Biochemist: How does the starting antibody Fv sit on its target, a DUF1798 family protein from Bacillaceae?

Target: MFKMPEHLHDIINQIYKNLLEKSLKRYEAGNKVDRKDLDEFERVKEETAPIFELITEWEQEVTENMANLNVMPNQVENTKDNMELLLLHSYYIDVRRKRFMELYHSIDYIMNRILND

Starting design: VH: QVQLVQSGAEVKKPGASVKVSCKASGYTLTNYDIHWVRQAPGQGLEWMGTIYPRFLGENYAQKFQGRVSMTRDTSTSTVYMELSSLRYEDTAVYYCARTFRTRRGRGRYRETNALDYWGQGTLVTVSS VL: QSVLTQPASVSGSPGQSITISCTGTSSAIRGLKSVSWYQQHPGKAPKLMIYEVSRRPSGVSSRFSGSKSGNTASLTISGLQAEDEADYYCFSKERKAQYVFGGGTKLTVL

A model of the two together, with the target as the first chain:
Amino acid sequence: MFKMPEHLHDIINQIYKNLLEKSLKRYEAGNKVDRKDLDEFERVKEETAPIFELITEWEQEVTENMANLNVMPNQVENTKDNMELLLLHSYYIDVRRKRFMELYHSIDYIMNRILND
Amino acid sequence: QVQLVQSGAEVKKPGASVKVSCKASGYTLTNYDIHWVRQAPGQGLEWMGTIYPRFLGENYAQKFQGRVSMTRDTSTSTVYMELSSLRYEDTAVYYCARTFRTRRGRGRYRETNALDYWGQGTLVTVSS
Amino acid sequence: QSVLTQPASVSGSPGQSITISCTGTSSAIRGLKSVSWYQQHPGKAPKLMIYEVSRRPSGVSSRFSGSKSGNTASLTISGLQAEDEADYYCFSKERKAQYVFGGGTKLTVL
């Protein structure tokens, strides 16, 4: 019986808390960041750095356990891209809510397939 | 193998523009910042600016503000530096260089302010 | 204005140790938190030797070391060899999103 590594389960919990929930809250607050404001740009870069690291960790753990997980390589790649897009769209608020929520739900779908729930 | 491969040497007249390309391979372009650095003959290294492919952002040295433009094309893993209103003193070798990220653990990296991989350089000569 | 000052040249004999200094002259880079050092041979791109004051990337000889005291960072090369003859540059963040190289130091091995 395959048990999901505790590290991968913890990474997924952190993704829900620190990426999905916070990005949705940020998007809904509507405080659009100006890319040309250097202080705002530095703030976004600093705040997103640990989240990009978390996404990379997720990709590596899922890939290393692929044979035991209910996901395909292209789904892992697409989900990584969607997480990165969702994060940045939450700061710049440069897509319509429909598109933002499509990214959100796509990520949630893959995480649930990994969790078997 | 991480590589930055730049476009070939160029000869330009004063007042013209030059656009130098830097093609990244062996890594994902958006994961690293790219700096542009130039070196006039017999002179030291001069930082020109940084492009942030992930963030669709750029920062230029004050000296070049208004004359330099840095762009990216993620589909070809390439960044560009364009310098306009060229002068004789813009004759230099132009380098692209990637930020160094040090490993902190499995899947974890920390960005430094250092430049670990450099392109081969592109000689731009401004001559009438 | 230059905010990082290096001596124009230094020299040493094979087997000796030499030190190249890099001094910050503006408050924007006081403290030199993330100084890096680059070696450049004629006609070549620079090579990263030291980052974050004193750390060596993989593949750089332990003969190269870095330190700082106050507003001065130092690159020390022990057991000097002929191939160490090159130009050396320090590099630091000056302020948010701005960067600067030192003027460079030519190392001659006699």

Structural biologist: The structures and binding outcomes here are computational predictions, unconfirmed by measurement. Numbering runs sequentially along each chain.

The Fv lies against a mostly helical surface. Heavy-chain Tyr52, Arg54 and Phe55 in CDR-H2 cover a patch around target Phe41 and Phe52, while heavy-chain Asp33 and Glu111 form salt bridges with target Lys45. CDR-H3 arginines and CDR-L3 lysines meet acidic target residues.

Biochemist: What happens with heavy-chain p.Arg54Trp and p.Asn59Gln?

Structural biologist: Arg54 rests on target Phe52 and pairs with target Glu84; Asn59 grazes target Leu38. The mutant ranks far worse and cannot be placed reliably on the target. Losing the salt bridge is a plausible cause, though the changes are not separated. The starting Fv remains the working design.

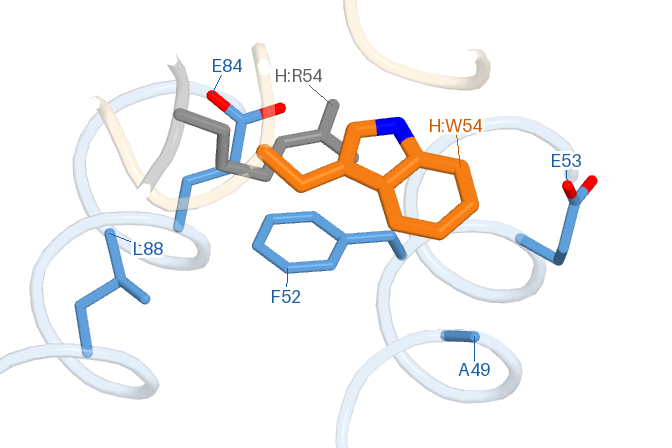
Heavy-chain p.Arg54Trp near target Phe52 and Glu84, with the old side chain gray, the new one orange and target residues blue. Each close-up shows one of several predicted models, with close polar atoms joined by dashes; a bond that most other predictions lack is treated as absent in the text.

Biochemist: And heavy-chain p.Tyr52Val with p.Arg54Val?

Structural biologist: Tyr52 lies against target Phe41 and Lys45, and Arg54 meets target Phe52 and Glu84. Predicted binding is greatly reduced, with no dependable binding mode. Valines are probably too short to reach these partners, and they carry no charge.

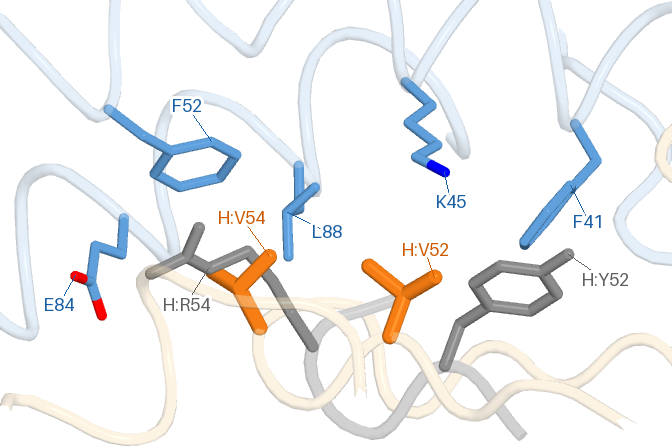
Heavy-chain p.Tyr52Val and p.Arg54Val with target Phe41, Lys45, Phe52 and Glu84.

Biochemist: What about heavy-chain p.Glu111Tyr with light-chain p.Ala97Tyr?

Structural biologist: Glu111 pairs with target Lys45, and Ala97 makes a backbone hydrogen bond to target Glu42. This mutant underperforms badly in silico, and its placement is uncertain. Lost charge pairing or crowding by the new rings could be responsible.

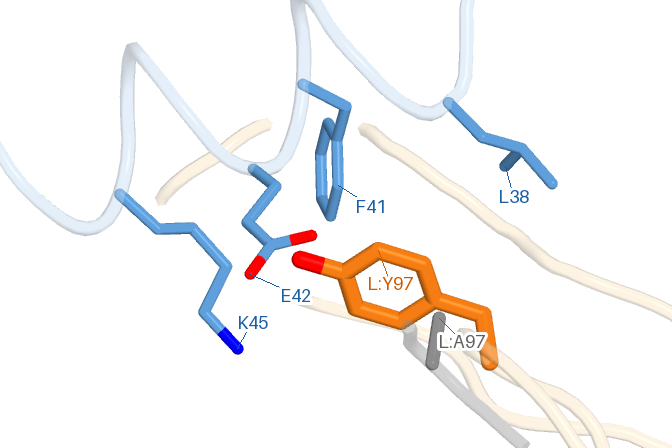
Light-chain p.Ala97Tyr with target Leu38, Glu42 and Lys45.

Biochemist: How do heavy-chain p.Phe55Ile and p.Tyr109His fare?

Structural biologist: Phe55 nestles among target Phe41, Val44, Lys45, Phe52 and Leu88; Tyr109 brushes target Glu53. Predicted binding is essentially unchanged, so neither change is kept. Ile55 retains that packing except at Val44 and adds a backbone hydrogen bond to target Tyr92, while His109 makes one to target Glu53. Isoleucine seems an adequate hydrophobic substitute here, and gains and losses elsewhere may cancel.

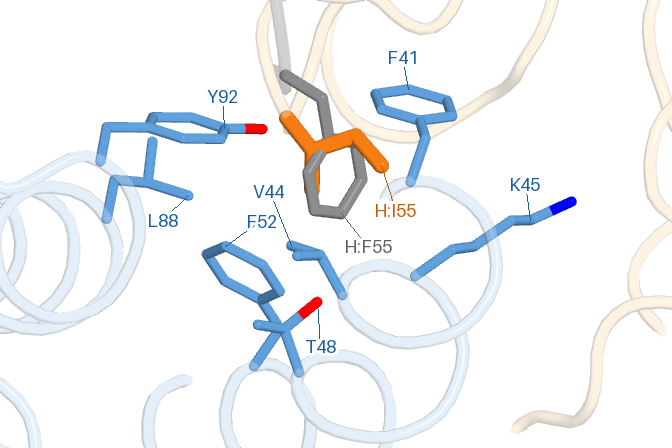
Heavy-chain p.Phe55Ile among target Phe41, Val44, Phe52, Leu88 and Tyr92.

Biochemist: What of heavy-chain p.Gly57Phe and p.Gly107Tyr?

Structural biologist: Gly57 hardly reaches target Phe41, and Gly107 makes a backbone hydrogen bond to target Gln60. The mutant is predicted to bind more tightly and becomes the working design. Phe57 covers target Leu38 and Phe41, while Tyr107 lies along target Glu57 and Glu61. Either ring may help by burying surface that glycine leaves open.

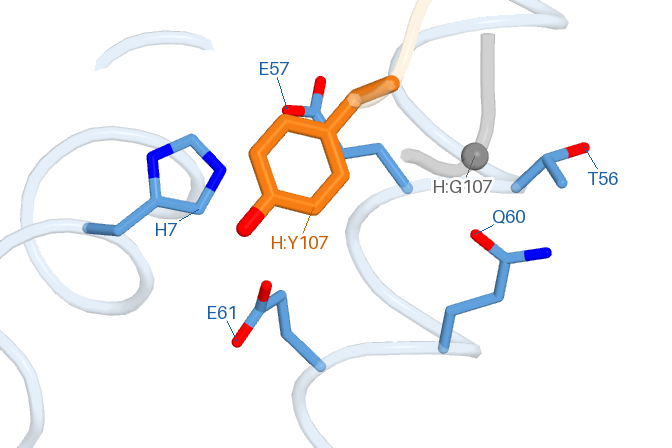
Heavy-chain p.Gly107Tyr with target Glu57, Gln60 and Glu61.

Biochemist: And heavy-chain p.Tyr52Lys with p.Tyr109Phe?

Structural biologist: Tyr52 still leans on target Phe41 and Lys45, and Tyr109 skims target Glu53. The pair ranks far worse, and no trustworthy complex emerges. Lysine replaces a ring with a positive charge near target Lys45, which is probably unfavorable, though Phe109 may contribute.

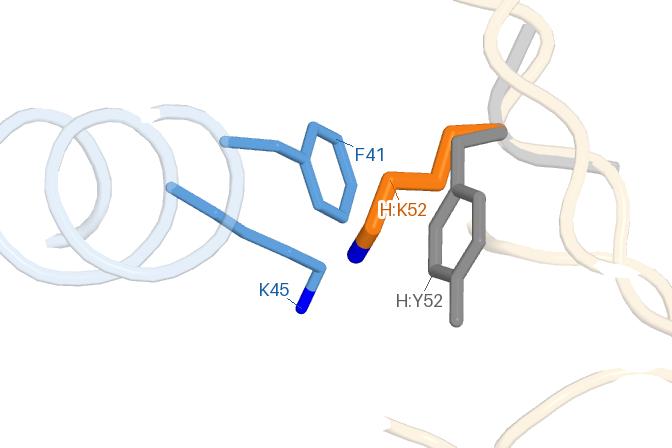
Heavy-chain p.Tyr52Lys, laid onto the earlier design's pose, with target Phe41 and Lys45.

Biochemist: What follows from heavy-chain p.Phe57Lys and p.Tyr107Phe?

Structural biologist: Phe57 contacts target Leu38 and Phe41, and Tyr107 contacts target Glu57 and Glu61. The mutant ranks about the same, so the working design stays. Lys57 still reaches target Phe41, and Phe107 sits against target Glu57 and Gln60. This suggests that neither the ring at 57 nor the hydroxyl at 107 is essential.

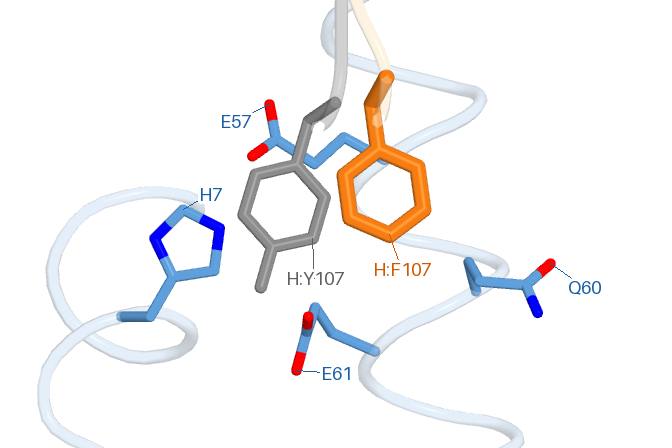
Heavy-chain p.Tyr107Phe with target Glu57, Gln60 and Glu61.

Biochemist: How about heavy-chain p.Tyr109Ser with light-chain p.Ala28Asp?

Structural biologist: Tyr109 only grazes target Glu53, and Ala28 has no persistent target contact. Predicted binding is improved, and both changes are carried forward. Ser109 likewise just grazes Glu53, and Asp28 finds no steady partner, so the contacts do not explain the gain.

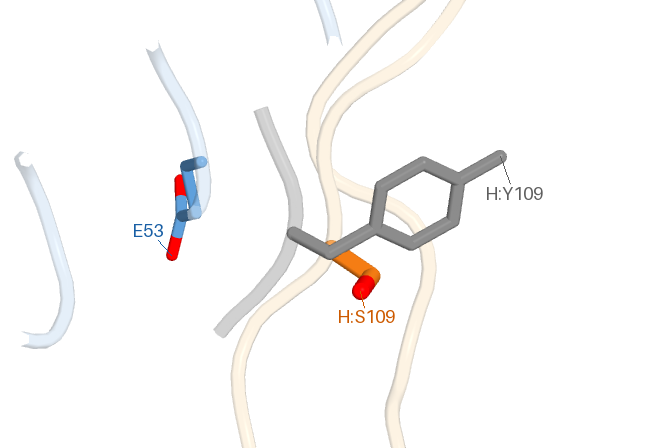
Heavy-chain p.Tyr109Ser beside target Glu53.

Biochemist: And heavy-chain p.Leu56Gly with light-chain p.Arg55Lys?

Structural biologist: Neither original residue consistently touches the target. The mutant is predicted to bind more weakly and is set aside. The replacements make no steady contact either, but heavy-chain Phe55 loses touch with target Val44. A neighboring glycine might loosen CDR-H2, although the light-chain change cannot be excluded.

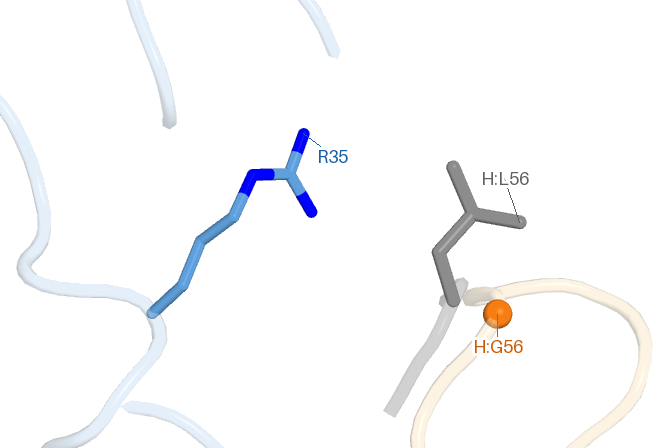
Heavy-chain p.Leu56Gly near target Arg35.

Biochemist: What do heavy-chain p.Arg54Ser and p.Phe55Leu do?

Structural biologist: Arg54 meets target Phe52 and Glu84; Phe55 fills the hydrophobic patch and now has a backbone hydrogen bond to target Arg35. Predicted binding is sharply reduced. Ser54 keeps target Phe52 but loses the salt bridge, and Leu55 gives up target Arg35, Val44 and Leu88. Since isoleucine at 55 is tolerated in another mutant, the missing arginine is a reasonable suspect, though leucine's different shape may also matter.

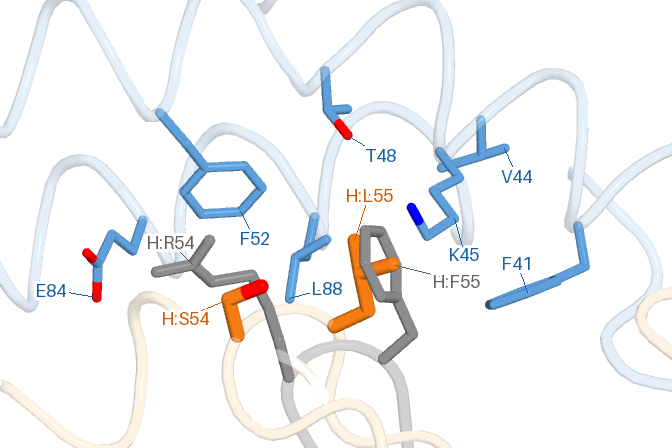
Heavy-chain p.Arg54Ser and p.Phe55Leu with target Phe41, Val44, Phe52, Glu84 and Leu88.

Biochemist: What about heavy-chain p.Arg54Asn and p.Arg106His?

Structural biologist: Arg54 pairs with target Glu84, and Arg106 with target Glu61 and Glu64. In silico, this mutant underperforms by a wide margin. The Fv shifts and those salt bridges vanish, leaving Asn54 on target Phe52 and His106 just reaching target His7. The charge pairs probably help hold the loops in position.

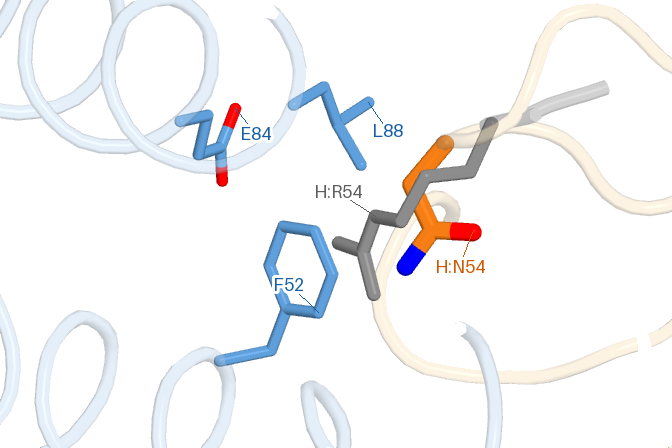
Heavy-chain p.Arg54Asn with target Phe52, Glu84 and Leu88.

Biochemist: And heavy-chain p.Asn59Asp with p.Arg108Tyr?

Structural biologist: Asn59 now rests on target Leu38, while Arg108 lies against target Glu53 and pairs with target Glu57. The result ranks far worse. Asp59 scarcely reaches Leu38, and Tyr108 meets target Pro50 and Glu53 without a salt bridge. Heavy-chain Arg106 also loses its pairing with target Glu64. Both changes make the Fv more negative, which likely suits this acidic surface poorly.

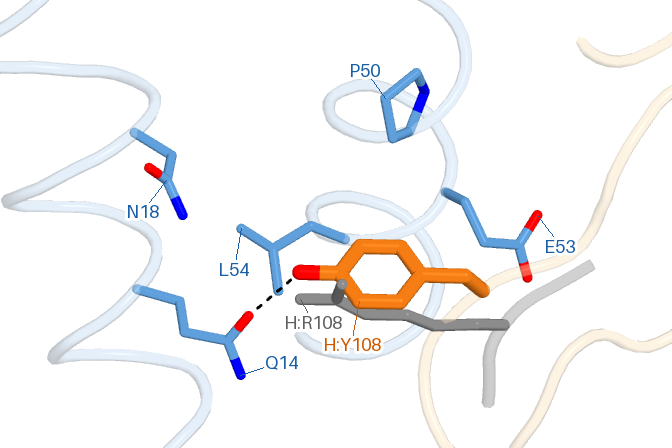
Heavy-chain p.Arg108Tyr near target Pro50 and Glu53, with the old binder laid onto the new pose.

Biochemist: How does heavy-chain p.Arg104Ile with light-chain p.Glu94Ala compare?

Structural biologist: Neither old residue has a steady target contact in the working design, although Arg104 pairs with target Glu53 in the starting Fv. The mutant outperforms the working design in silico and replaces it. Neither new side chain engages the target. Elsewhere, heavy-chain Leu56 and Phe57 gain contact with target Arg35 and Lys36, respectively, and heavy-chain Ser109 gains a hydrogen bond to target Glu53. Light-chain Lys96 and Ala97 lose their bonds to target Asp39 and Glu42. The benefit may be indirect, through how the loops settle.

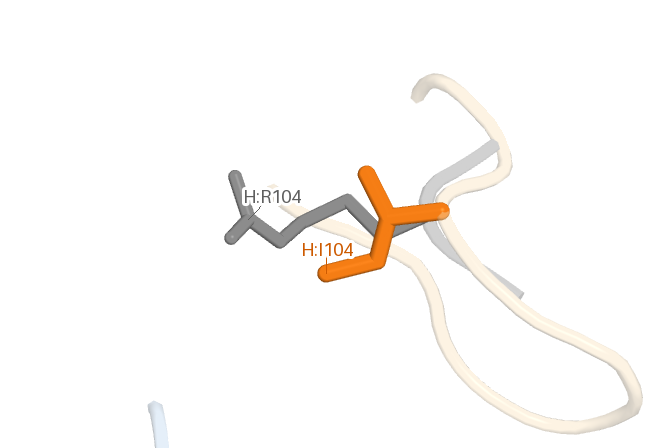
Heavy-chain p.Arg104Ile, with no target residue close enough to be drawn.

Biochemist: What happens with heavy-chain p.Phe55Trp and p.Phe57Ile?

Structural biologist: Phe55 sits among target Phe41, Val44, Lys45 and Leu88, and Phe57 spans target Lys36, Leu38 and Phe41. The mutant is predicted to bind much more weakly. Trp55 trades target Val44 and Leu88 for Tyr92, while Ile57 keeps only target Phe41. Tryptophan may be too bulky to seat well, and reduced coverage at 57 could add to the cost.

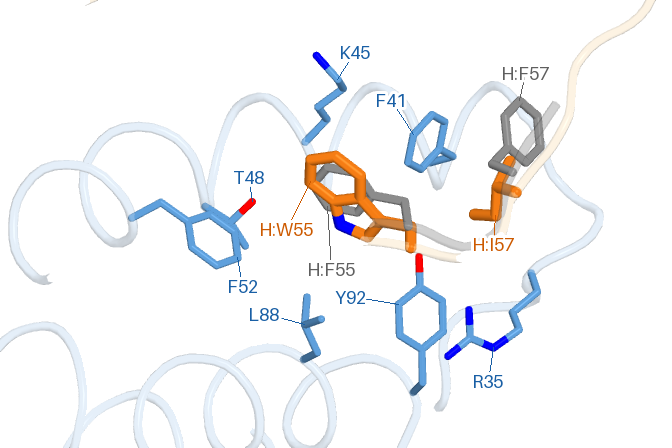
Heavy-chain p.Phe55Trp and p.Phe57Ile with target Phe41, Lys45, Leu88 and Tyr92.

Biochemist: And heavy-chain p.Arg101Asn with light-chain p.Ala97Lys?

Structural biologist: Arg101 now pairs with target Glu53, and Ala97 brushes target Leu38 and Glu42. Predicted binding is strongly reduced. Lys97 presses against both of those residues and forms a salt bridge with Glu42, but Asn101 disengages and heavy-chain Ser109 loses a hydrogen bond to target Glu53. The losses around Glu53 seem to outweigh the new pairing.

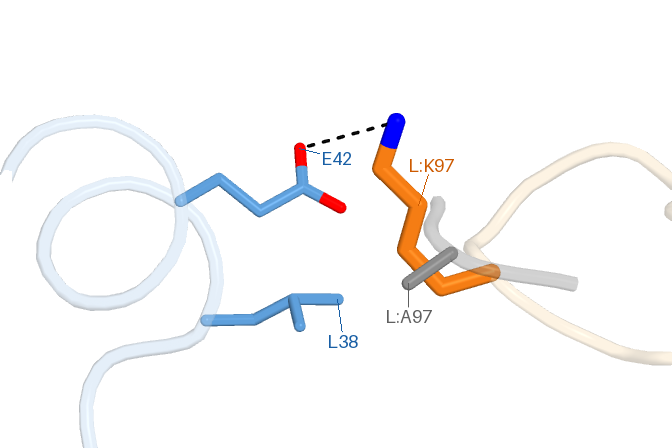
Light-chain p.Ala97Lys with target Leu38 and Glu42.

Biochemist: What about heavy-chain p.Phe55Ser and p.Ser109Arg?

Structural biologist: Phe55 occupies the patch around target Phe41 and Leu88, and Ser109 hydrogen-bonds to target Glu53. This mutant ranks far worse, with no convincing placement. Serine at 55 probably leaves the hydrophobic patch uncovered, and arginine at 109 may disturb the bonding to Glu53.

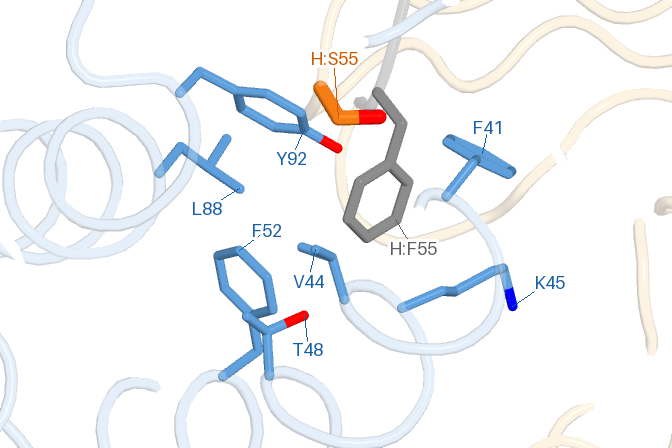
Heavy-chain p.Phe55Ser among target Phe41, Val44, Lys45 and Leu88.

Biochemist: Which design ranks best overall?

Structural biologist: It carries heavy-chain p.Gly57Phe, p.Arg104Ile, p.Gly107Tyr and p.Tyr109Ser, with light-chain p.Ala28Asp and p.Glu94Ala. It ranks far better than the start, and its interface is predicted with confidence.

Final design: VH: QVQLVQSGAEVKKPGASVKVSCKASGYTLTNYDIHWVRQAPGQGLEWMGTIYPRFLFENYAQKFQGRVSMTRDTSTSTVYMELSSLRYEDTAVYYCARTFRTRIGRYRSRETNALDYWGQGTLVTVSS VL: QSVLTQPASVSGSPGQSITISCTGTSSDIRGLKSVSWYQQHPGKAPKLMIYEVSRRPSGVSSRFSGSKSGNTASLTISGLQAEDEADYYCFSKARKAQYVFGGGTKLTVL

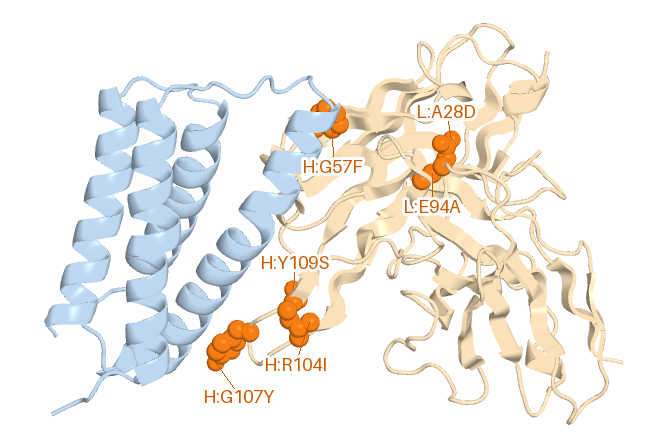
The whole final complex, with the target pale blue, the binder pale orange and side chains that differ from the start as orange spheres.

Biochemist: So what does this target want from a binder?

Structural biologist: The predictions favor a hydrophobic center flanked by matched charges, although the paired changes leave each position's role an inference. In the heavy chain, they favor Tyr52 against target Phe41 and Lys45, and phenylalanine or possibly isoleucine at 55. Added bulk at heavy-chain 57 and 107 is favored jointly, with either tyrosine or phenylalanine apparently serving at 107.

Around that center, heavy-chain Arg54, Arg101, Arg106 and Arg108 face target Glu84, Glu53, Glu64 and Glu57, respectively, and heavy-chain Ser109 hydrogen-bonds to target Glu53. Heavy-chain Asp33 and Glu111 pair with target Lys45, and light-chain Lys93 with target Glu42.

The predictions disfavor mutants that remove those arginines or heavy-chain Glu111, lose the ring at heavy-chain 52, or put serine, leucine or tryptophan at heavy-chain 55. Glycine at heavy-chain 56 also warrants caution, since even residues without steady target contacts can alter predicted binding.